The target is the Ltp-like HTH region domain-containing protein of Microlunatus sp. Gsoil 973, a putative host cell surface-exposed lipoprotein.

Target sequence, possibly a single domain: MGGMSKKGLIDQLSSPYGEGFDRADAKFAVNHITVNWNHQAALSAESYLEMGGMSESALIDQLHSPYGEQFTLKQARYGAHYAYTHH

Starting binder, a 118-residue nanobody: EVQLVESGGGLVQPGGSLRLSCAASDYLSSFRMIGWYRQAPGKGREFVAAIFSNGELTYADSVKGRFTISRDNSKNTVYLQMNSLRAEDTAVYYCAALVMSIIRRRYWGQGTQVTVSS

In silico complex, binder last:
């Protein structure tokens, strides 16, 4: 498990195809838990590296993209770099 | 639960072509990545090609220029067009996907055999 961005977790919790929580409640809950979002980005990056086929720059783009994992750019850069250097 | 079913494998001569299909049980837009991997006898699984949800396509160097990945969203199907096939392309080809999920992110198909032989 693991490797979800803050926005991704809120989206998953509030999706009718996920947990179905009210979005305001999901956002409140996620904003009030203690999470190392850089570490989540590293876990997400590792999931992609286990599949293979991505350069570090492509991985940063996928981790940051609103159509991808939705990490902040700083988190995406941290996660991708960490995964490549500790893979 | 996601299911991926490959088809289109077979026996082909060197220089020939095949098109593989991967039918998904869910909308392709729900995947963060979907692509093709292969495993030759006695070897590890290696990356072939993938489509990422940000729109990027990627290829292994060994297949670049010969293989093309594509998709048809209306059929929830991803394709691998394989041209100029060589003996070293002989492998079981697997479709694989990453999804956004708290529980299980990775799914693999059953594989389809591609054999390139004279």
């Amino acid at each position: 498990m693991g490797g979800m961005s803050k926005k991704g977790l809120i989206d998953q919790l509030s999706s009718p195809y996920g947990e179905g929580f009210d979005r305001a409640d999901a956002k409140f809950a996620v904003n009030h838990i203690t999470v190392n979002w850089n570490h989540q980005a590293a876990l997400s990056a590792e999931s992609y590296l286990e599949m293979g086929g991505m350069s570090e720059s492509a991985l940063i783009d996928q981790l940051h993209s609103p159509y991808g994992e939705q990490f902040t750019l700083k988190q995406a850069r941290y996660g991708a770099h960490y995964a490549y250097t500790h893979h | 639960e996601v299911q991926l079913v490959e088809s289109g494998g077979g026996l082909v001569q060197p220089g020939g072509s095949l098109r593989l299909s991967c039918a998904a049980s869910d909308y392709l837009s729900s995947f963060r990545m979907i692509g093709w991997y292969r495993q030759a006898p006695g070897k590890g699984r290696e990356f072939v090609a993938a489509i990422f949800s940000n729109g990027e396509l990627t290829y292994a160097d060994s297949v670049k220029g010969r293989f093309t990945i594509s998709r048809d969203n209306s059929k929830n199907t991803v394709y691998l067009q394989m041209n100029s096939l060589r003996a070293e392309d002989t492998a079981v080809y697997y479709c694989a996907a990453l999804v956004m999920s708290i529980i299980r992110r990775r799914y693999w198909g059953q594989g389809t055999q591609v054999t390139v032989s004279s």

Numbering runs sequentially along each chain, without an antibody scheme. The site spans helices and loops. The target's Tyr48, Met51 and Met54 form a hydrophobic patch, covered by the binder's Met33, Phe52 and Leu98. Nearby, the target offers hydrogen bonds at Gln62 and negative charges at Glu50 and Glu69.

All structures and binding effects here are computed predictions, and none is measured. Each variant mutates the binder, beginning from the best design so far.

## Variant 1: position 54

This variant puts histidine in place of Asn54, a CDR2 residue that rests against the target's Gln62 and hydrogen-bonds to it through its backbone. It is expected to be a weaker binder than the starting design. No reliable bound arrangement emerges, but the larger ring may fit poorly beside that glutamine.

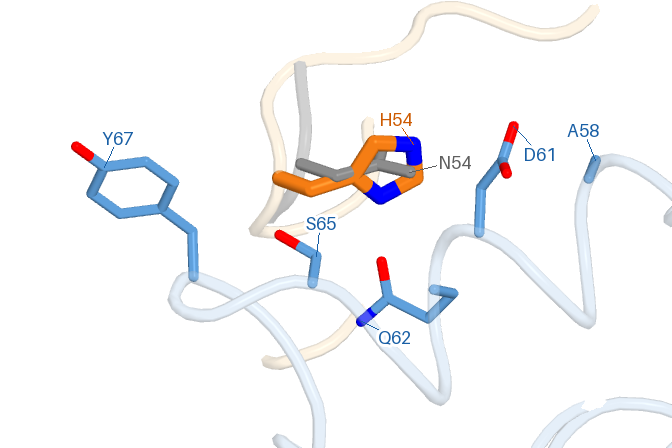
Histidine (orange) in place of Asn54 (gray), with the target's Asp61, Gln62 and Tyr67 among the residues in blue. Dashes in these pictures mark polar contacts in a single prediction; a bond that most other predictions lack is treated as absent in the text.

## Variant 2: positions 53 and 102

Two mutations come together: threonine in place of Ser53 and arginine in place of Ile102. The serine hydrogen-bonds to the target's Gln62 and Tyr67 backbone, while the isoleucine touches target Met4 and Gln12. A much weaker binder is expected, and its placement is uncertain. Crowding from threonine's methyl group or charge near nonpolar surface could be responsible, but the effects cannot be separated.

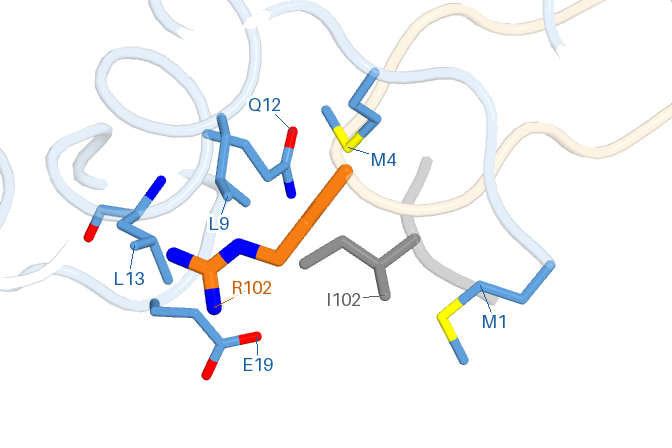
Arginine in place of Ile102, overlaid on the earlier pose near target Met4 and Gln12.

## Variant 3: position 32

Here CDR1 has aspartate in place of Arg32. The arginine lies against the target's Tyr48 and Glu69 and hydrogen-bonds with its Gln62 and Gly68. The variant is expected to be a far weaker binder. Its contacts cannot be trusted, though a short, acidic side chain probably loses reach and repels the target's Glu69.

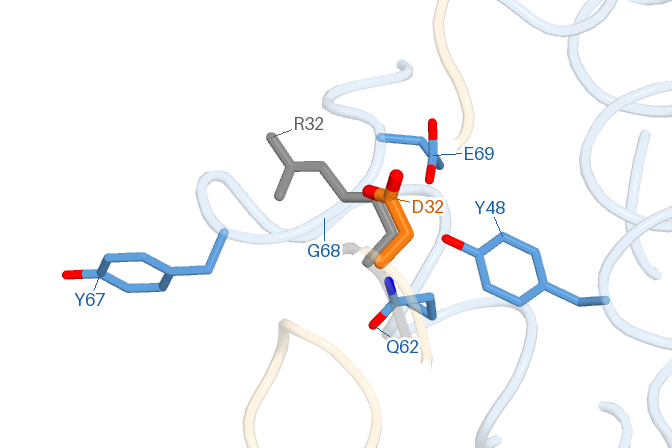
Aspartate in place of Arg32, beside target Tyr48, Gln62 and Glu69.

## Variant 4: positions 52 and 101

Serine in place of Phe52 accompanies asparagine in place of Ser101. The phenylalanine covers target Tyr48 and Met54, whereas the original serine only grazes target Met4. Together the mutations are expected to give a much weaker binder, with no well-defined complex. Uncovering the hydrophobic patch is a plausible cause, although neither mutation is tested alone.

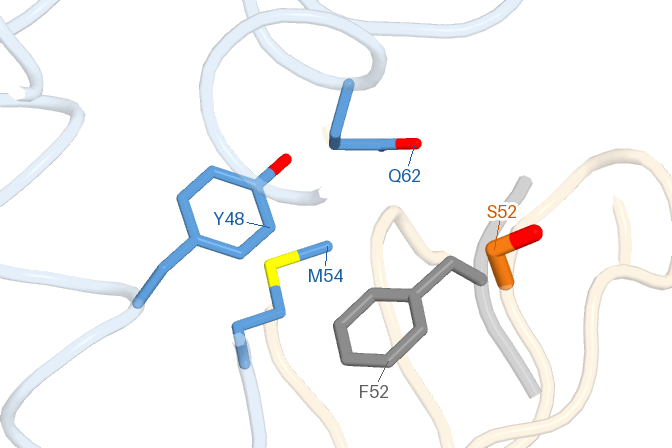
Serine in place of Phe52, superimposed on the earlier pose with target Tyr48, Met54 and Gln62.

## Variant 5: position 31

The starting design now receives threonine in place of Phe31, a CDR1 residue without consistent target contact. This is expected to be a stronger binder, and it becomes the best design so far. Threonine makes no steady contact either, but binder Leu98 now meets target Ser47, and binder Arg104 hydrogen-bonds to target Ser44. The effect may be indirect, through how the loops settle.

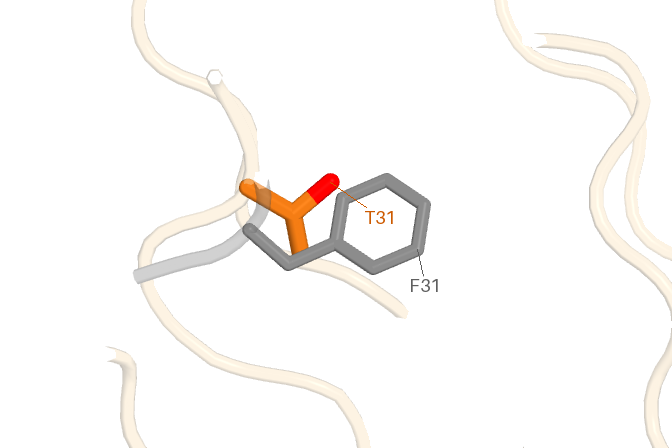
Threonine in place of Phe31, with no target residue close enough to draw.

## Variant 6: positions 32 and 106

This variant pairs proline in place of Arg32 with asparagine in place of Arg106. The arginines form salt bridges to target Glu69 and Glu50 and lean on target Tyr48 and Met51, respectively. The expectation is a far weaker binder than variant 5. No dependable complex is predicted. Losing both positive charges may matter, as may proline's constraint on the backbone.

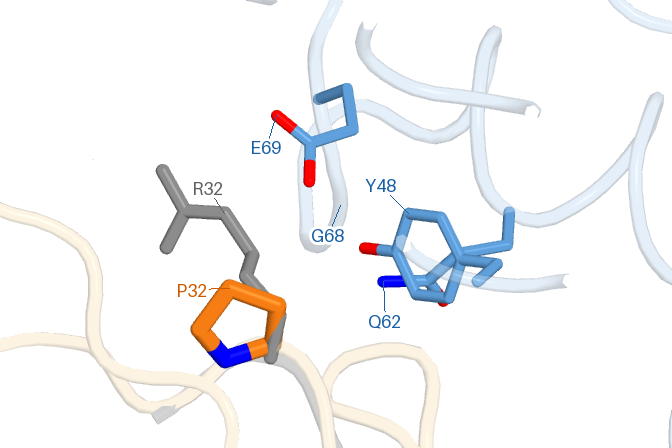
Proline in place of Arg32, near target Tyr48, Gln62 and Glu69.

## Variant 7: position 32

The single mutation is tyrosine in place of Arg32, which contacts target Tyr48 and pairs with target Glu69. This too is expected to be a much weaker binder, and its position on the target is unresolved. A large aromatic side chain apparently cannot substitute for a flexible, positive one.

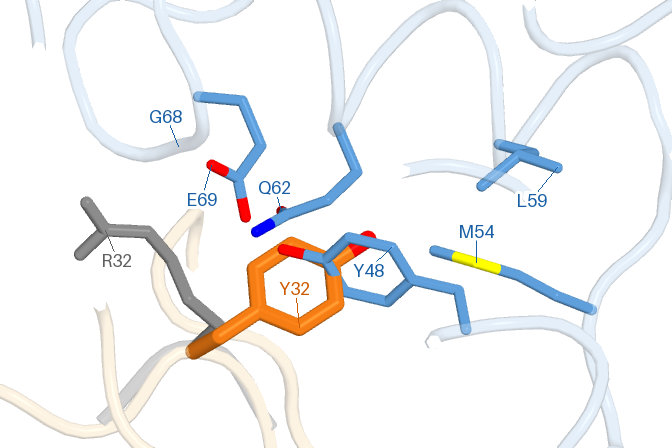
Tyrosine in place of Arg32, laid onto the earlier pose beside target Tyr48, Gln62 and Glu69.

## Variant 8: position 104

CDR3 takes leucine in place of Arg104. The arginine has a salt bridge to target Glu69 and hydrogen bonds to the target's Ser44, Ser47 and backbone at Gly2 and Gly3. A stronger binder is expected, so the mutation is carried forward. Leucine nestles against target Ser44, Ser47, Tyr48 and Glu69, while binder Arg32 gains a hydrogen bond to the target's Gly68 backbone. Polar groups must shed water to bind, so nonpolar packing may be the better bargain here.

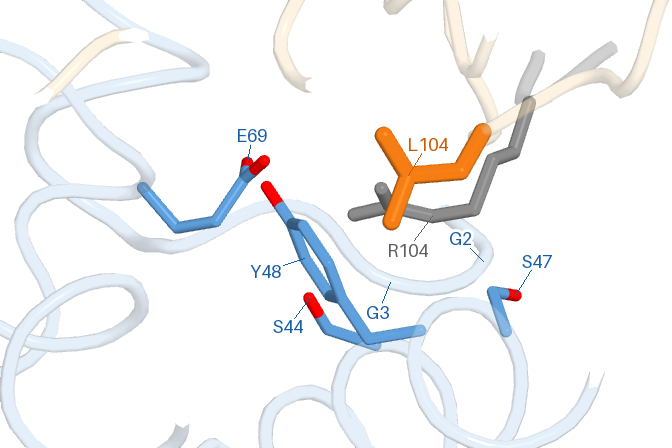
Leucine in place of Arg104, among target Ser44, Ser47, Tyr48 and Glu69.

## Variant 9: position 98

Next comes aspartate in place of Leu98, a CDR3 residue lying against target Ser47, Tyr48 and Met51. Relative to variant 8, it is expected to be a far weaker binder. It cannot be placed reliably, probably because burying a charge against the hydrophobic patch is costly.

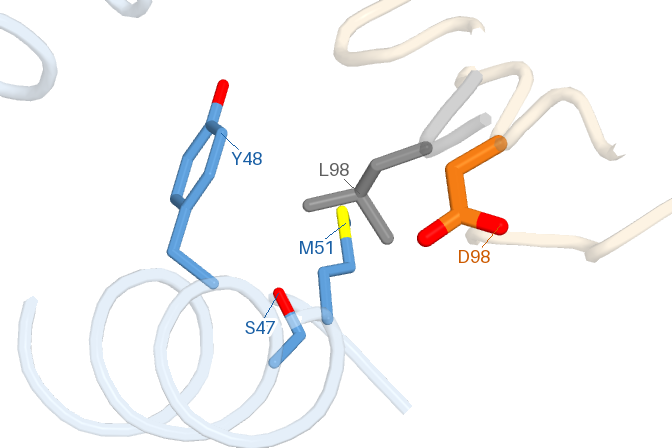
Aspartate in place of Leu98, with target Ser47, Tyr48 and Met51.

## Variant 10: position 102

This variant has phenylalanine in place of Ile102, which at this stage only brushes target Gly2 and Met4. Expected to be a stronger binder, it becomes the best design so far. Phenylalanine reaches target Met4, Leu9, Gln12, Leu13 and Glu19, and its backbone hydrogen-bonds to that of target Gly2. Filling this partly hydrophobic surface seems to outweigh the packing lost at binder Leu98 and Leu104.

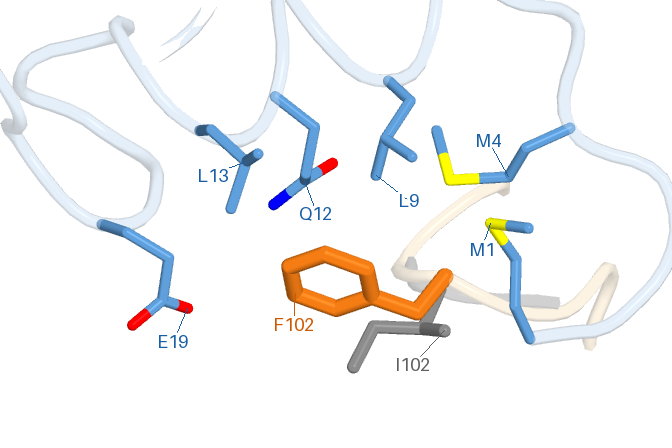
Phenylalanine in place of Ile102, with target Met4, Leu9, Gln12, Leu13 and Glu19.

## Variant 11: position 32

The mutation is histidine in place of Arg32, whose target partners are Tyr48, Gln62, Gly68 and Glu69. The result is expected to be a much weaker binder, without a trustworthy bound structure. Histidine is shorter and mostly neutral, so it probably cannot maintain the salt bridge to the glutamate.

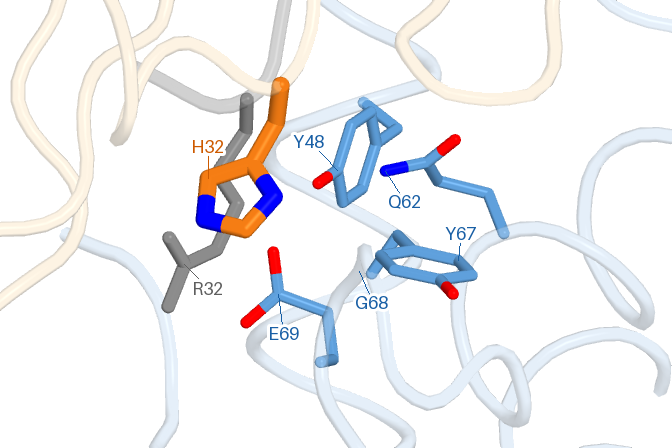
Histidine in place of Arg32, near target Tyr48, Gln62, Gly68 and Glu69.

## Variant 12: position 33

CDR1 now carries isoleucine in place of Met33, which touches target Met51. Predicted binding is about the same, and variant 10 remains the best design so far. Isoleucine contacts both Tyr48 and Met51 of the target. Elsewhere, binder Ile103 gains target Gly2 while binder Phe47 loses target Gly52, so the changes may cancel.

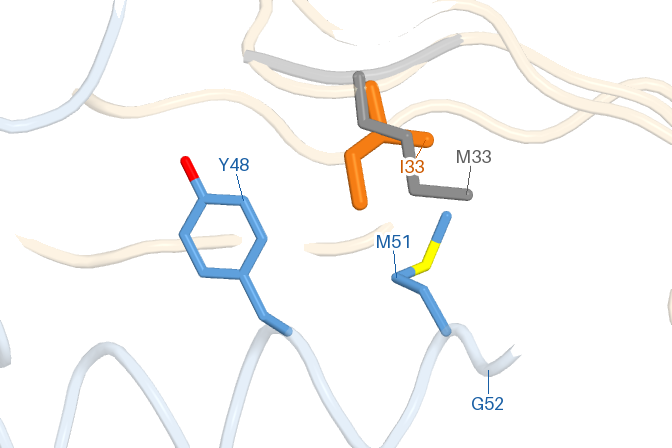
Isoleucine in place of Met33, beside target Tyr48, Met51 and Gly52.

## Variant 13: position 106

Here CDR3 has phenylalanine in place of Arg106, which pairs with target Glu50 and rests on target Met51. The variant is expected to be a far weaker binder. With no reliable complex the cause is unclear, but a rigid, nonpolar ring may suit this acidic edge poorly.

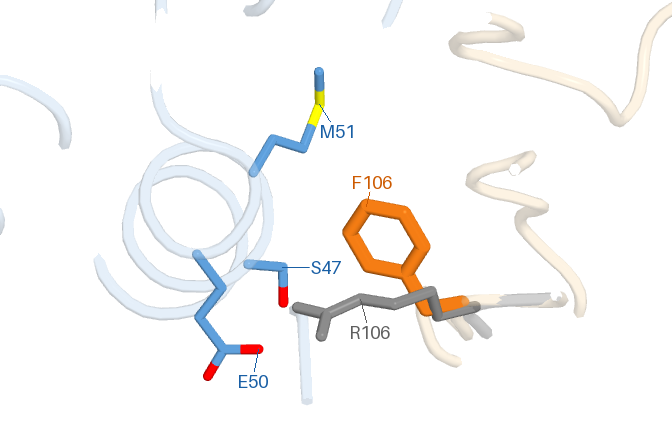
Phenylalanine in place of Arg106, with target Ser47, Glu50 and Met51.

## Variant 14: positions 52 and 100

Leucine in place of Phe52 comes with arginine in place of Met100. The phenylalanine contacts target Tyr48 and Met54, and the methionine contacts target Met4. This combination is expected to be a stronger binder, and both mutations are kept.

Leucine retains the ring's partners and adds target Gln62. Arginine still touches target Met4, adding a hydrogen bond to the target's Gly3 backbone and a salt bridge to its Glu69. Binder Met33 spreads onto target Tyr48 and Met54, while binder Arg106 loses its salt bridge, which is apparently dispensable here. Either mutation, or both, could supply the gain.

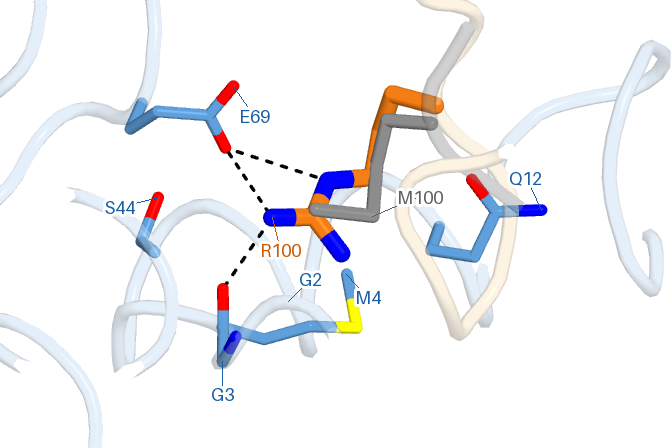
Arginine in place of Met100, near target Gly3, Met4 and Glu69.

## Variant 15: position 103

This variant puts serine in place of Ile103, a CDR3 residue that skims target Met1 and Gly2. It is expected to bind about as well as variant 14 and is not kept. Serine makes the same faint contacts, suggesting that this side chain contributes little.

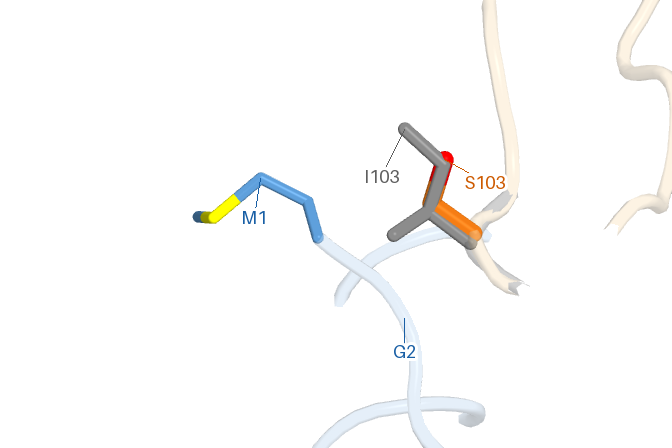
Serine in place of Ile103, beside target Met1 and Gly2.

## Variant 16: position 98

The mutation is histidine in place of Leu98, which sits on target Tyr48 and Met51. A weaker binder is expected, so leucine stays. Histidine keeps only the methionine contact, and binder Met33 loses target Tyr48 and Met54. Despite some new contacts elsewhere, the polar ring probably disrupts packing over the patch.

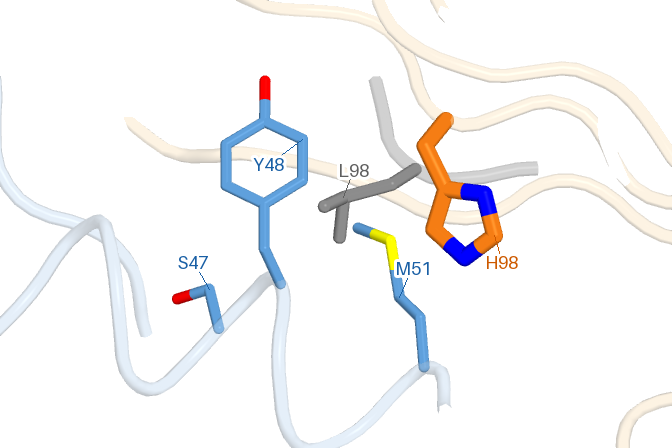
Histidine in place of Leu98, with target Ser47, Tyr48 and Met51.

## The resulting design

Variant 14 is the best overall and is expected to be a much stronger binder than the start. It carries the new residues Thr31, Leu52, Arg100, Phe102 and Leu104.

Final sequence: EVQLVESGGGLVQPGGSLRLSCAASDYLSSTRMIGWYRQAPGKGREFVAAILSNGELTYADSVKGRFTISRDNSKNTVYLQMNSLRAEDTAVYYCAALVRSFILRRYWGQGTQVTVSS

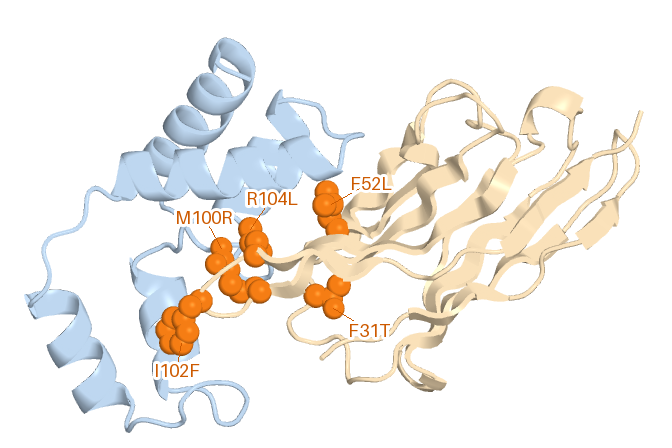
The final complex, with the target pale blue, the binder pale orange and side chains that differ from the start as orange spheres.

## What this target wants

The predictions favor nonpolar side chains at binder positions 33, 52, 98 and 104, over and around the target's Tyr48, Met51 and Met54. They also favor an aromatic ring at binder position 102, reaching target Met4, Leu9 and Leu13.

Around this packing, the favored binder directs Arg32 and Arg100 toward target Glu69, though the latter is never tested alone. It keeps the small, polar Ser53 and Asn54 for hydrogen bonds to target Gln62. Threonine is preferred to phenylalanine at binder position 31, just outside the contacts.

On the binder, the predictions argue against replacing Arg32, putting aspartate or histidine at 98, histidine at 54, or phenylalanine at 106. Serine at 52 and arginine at 102 are also suspect, although that evidence comes only from paired mutations.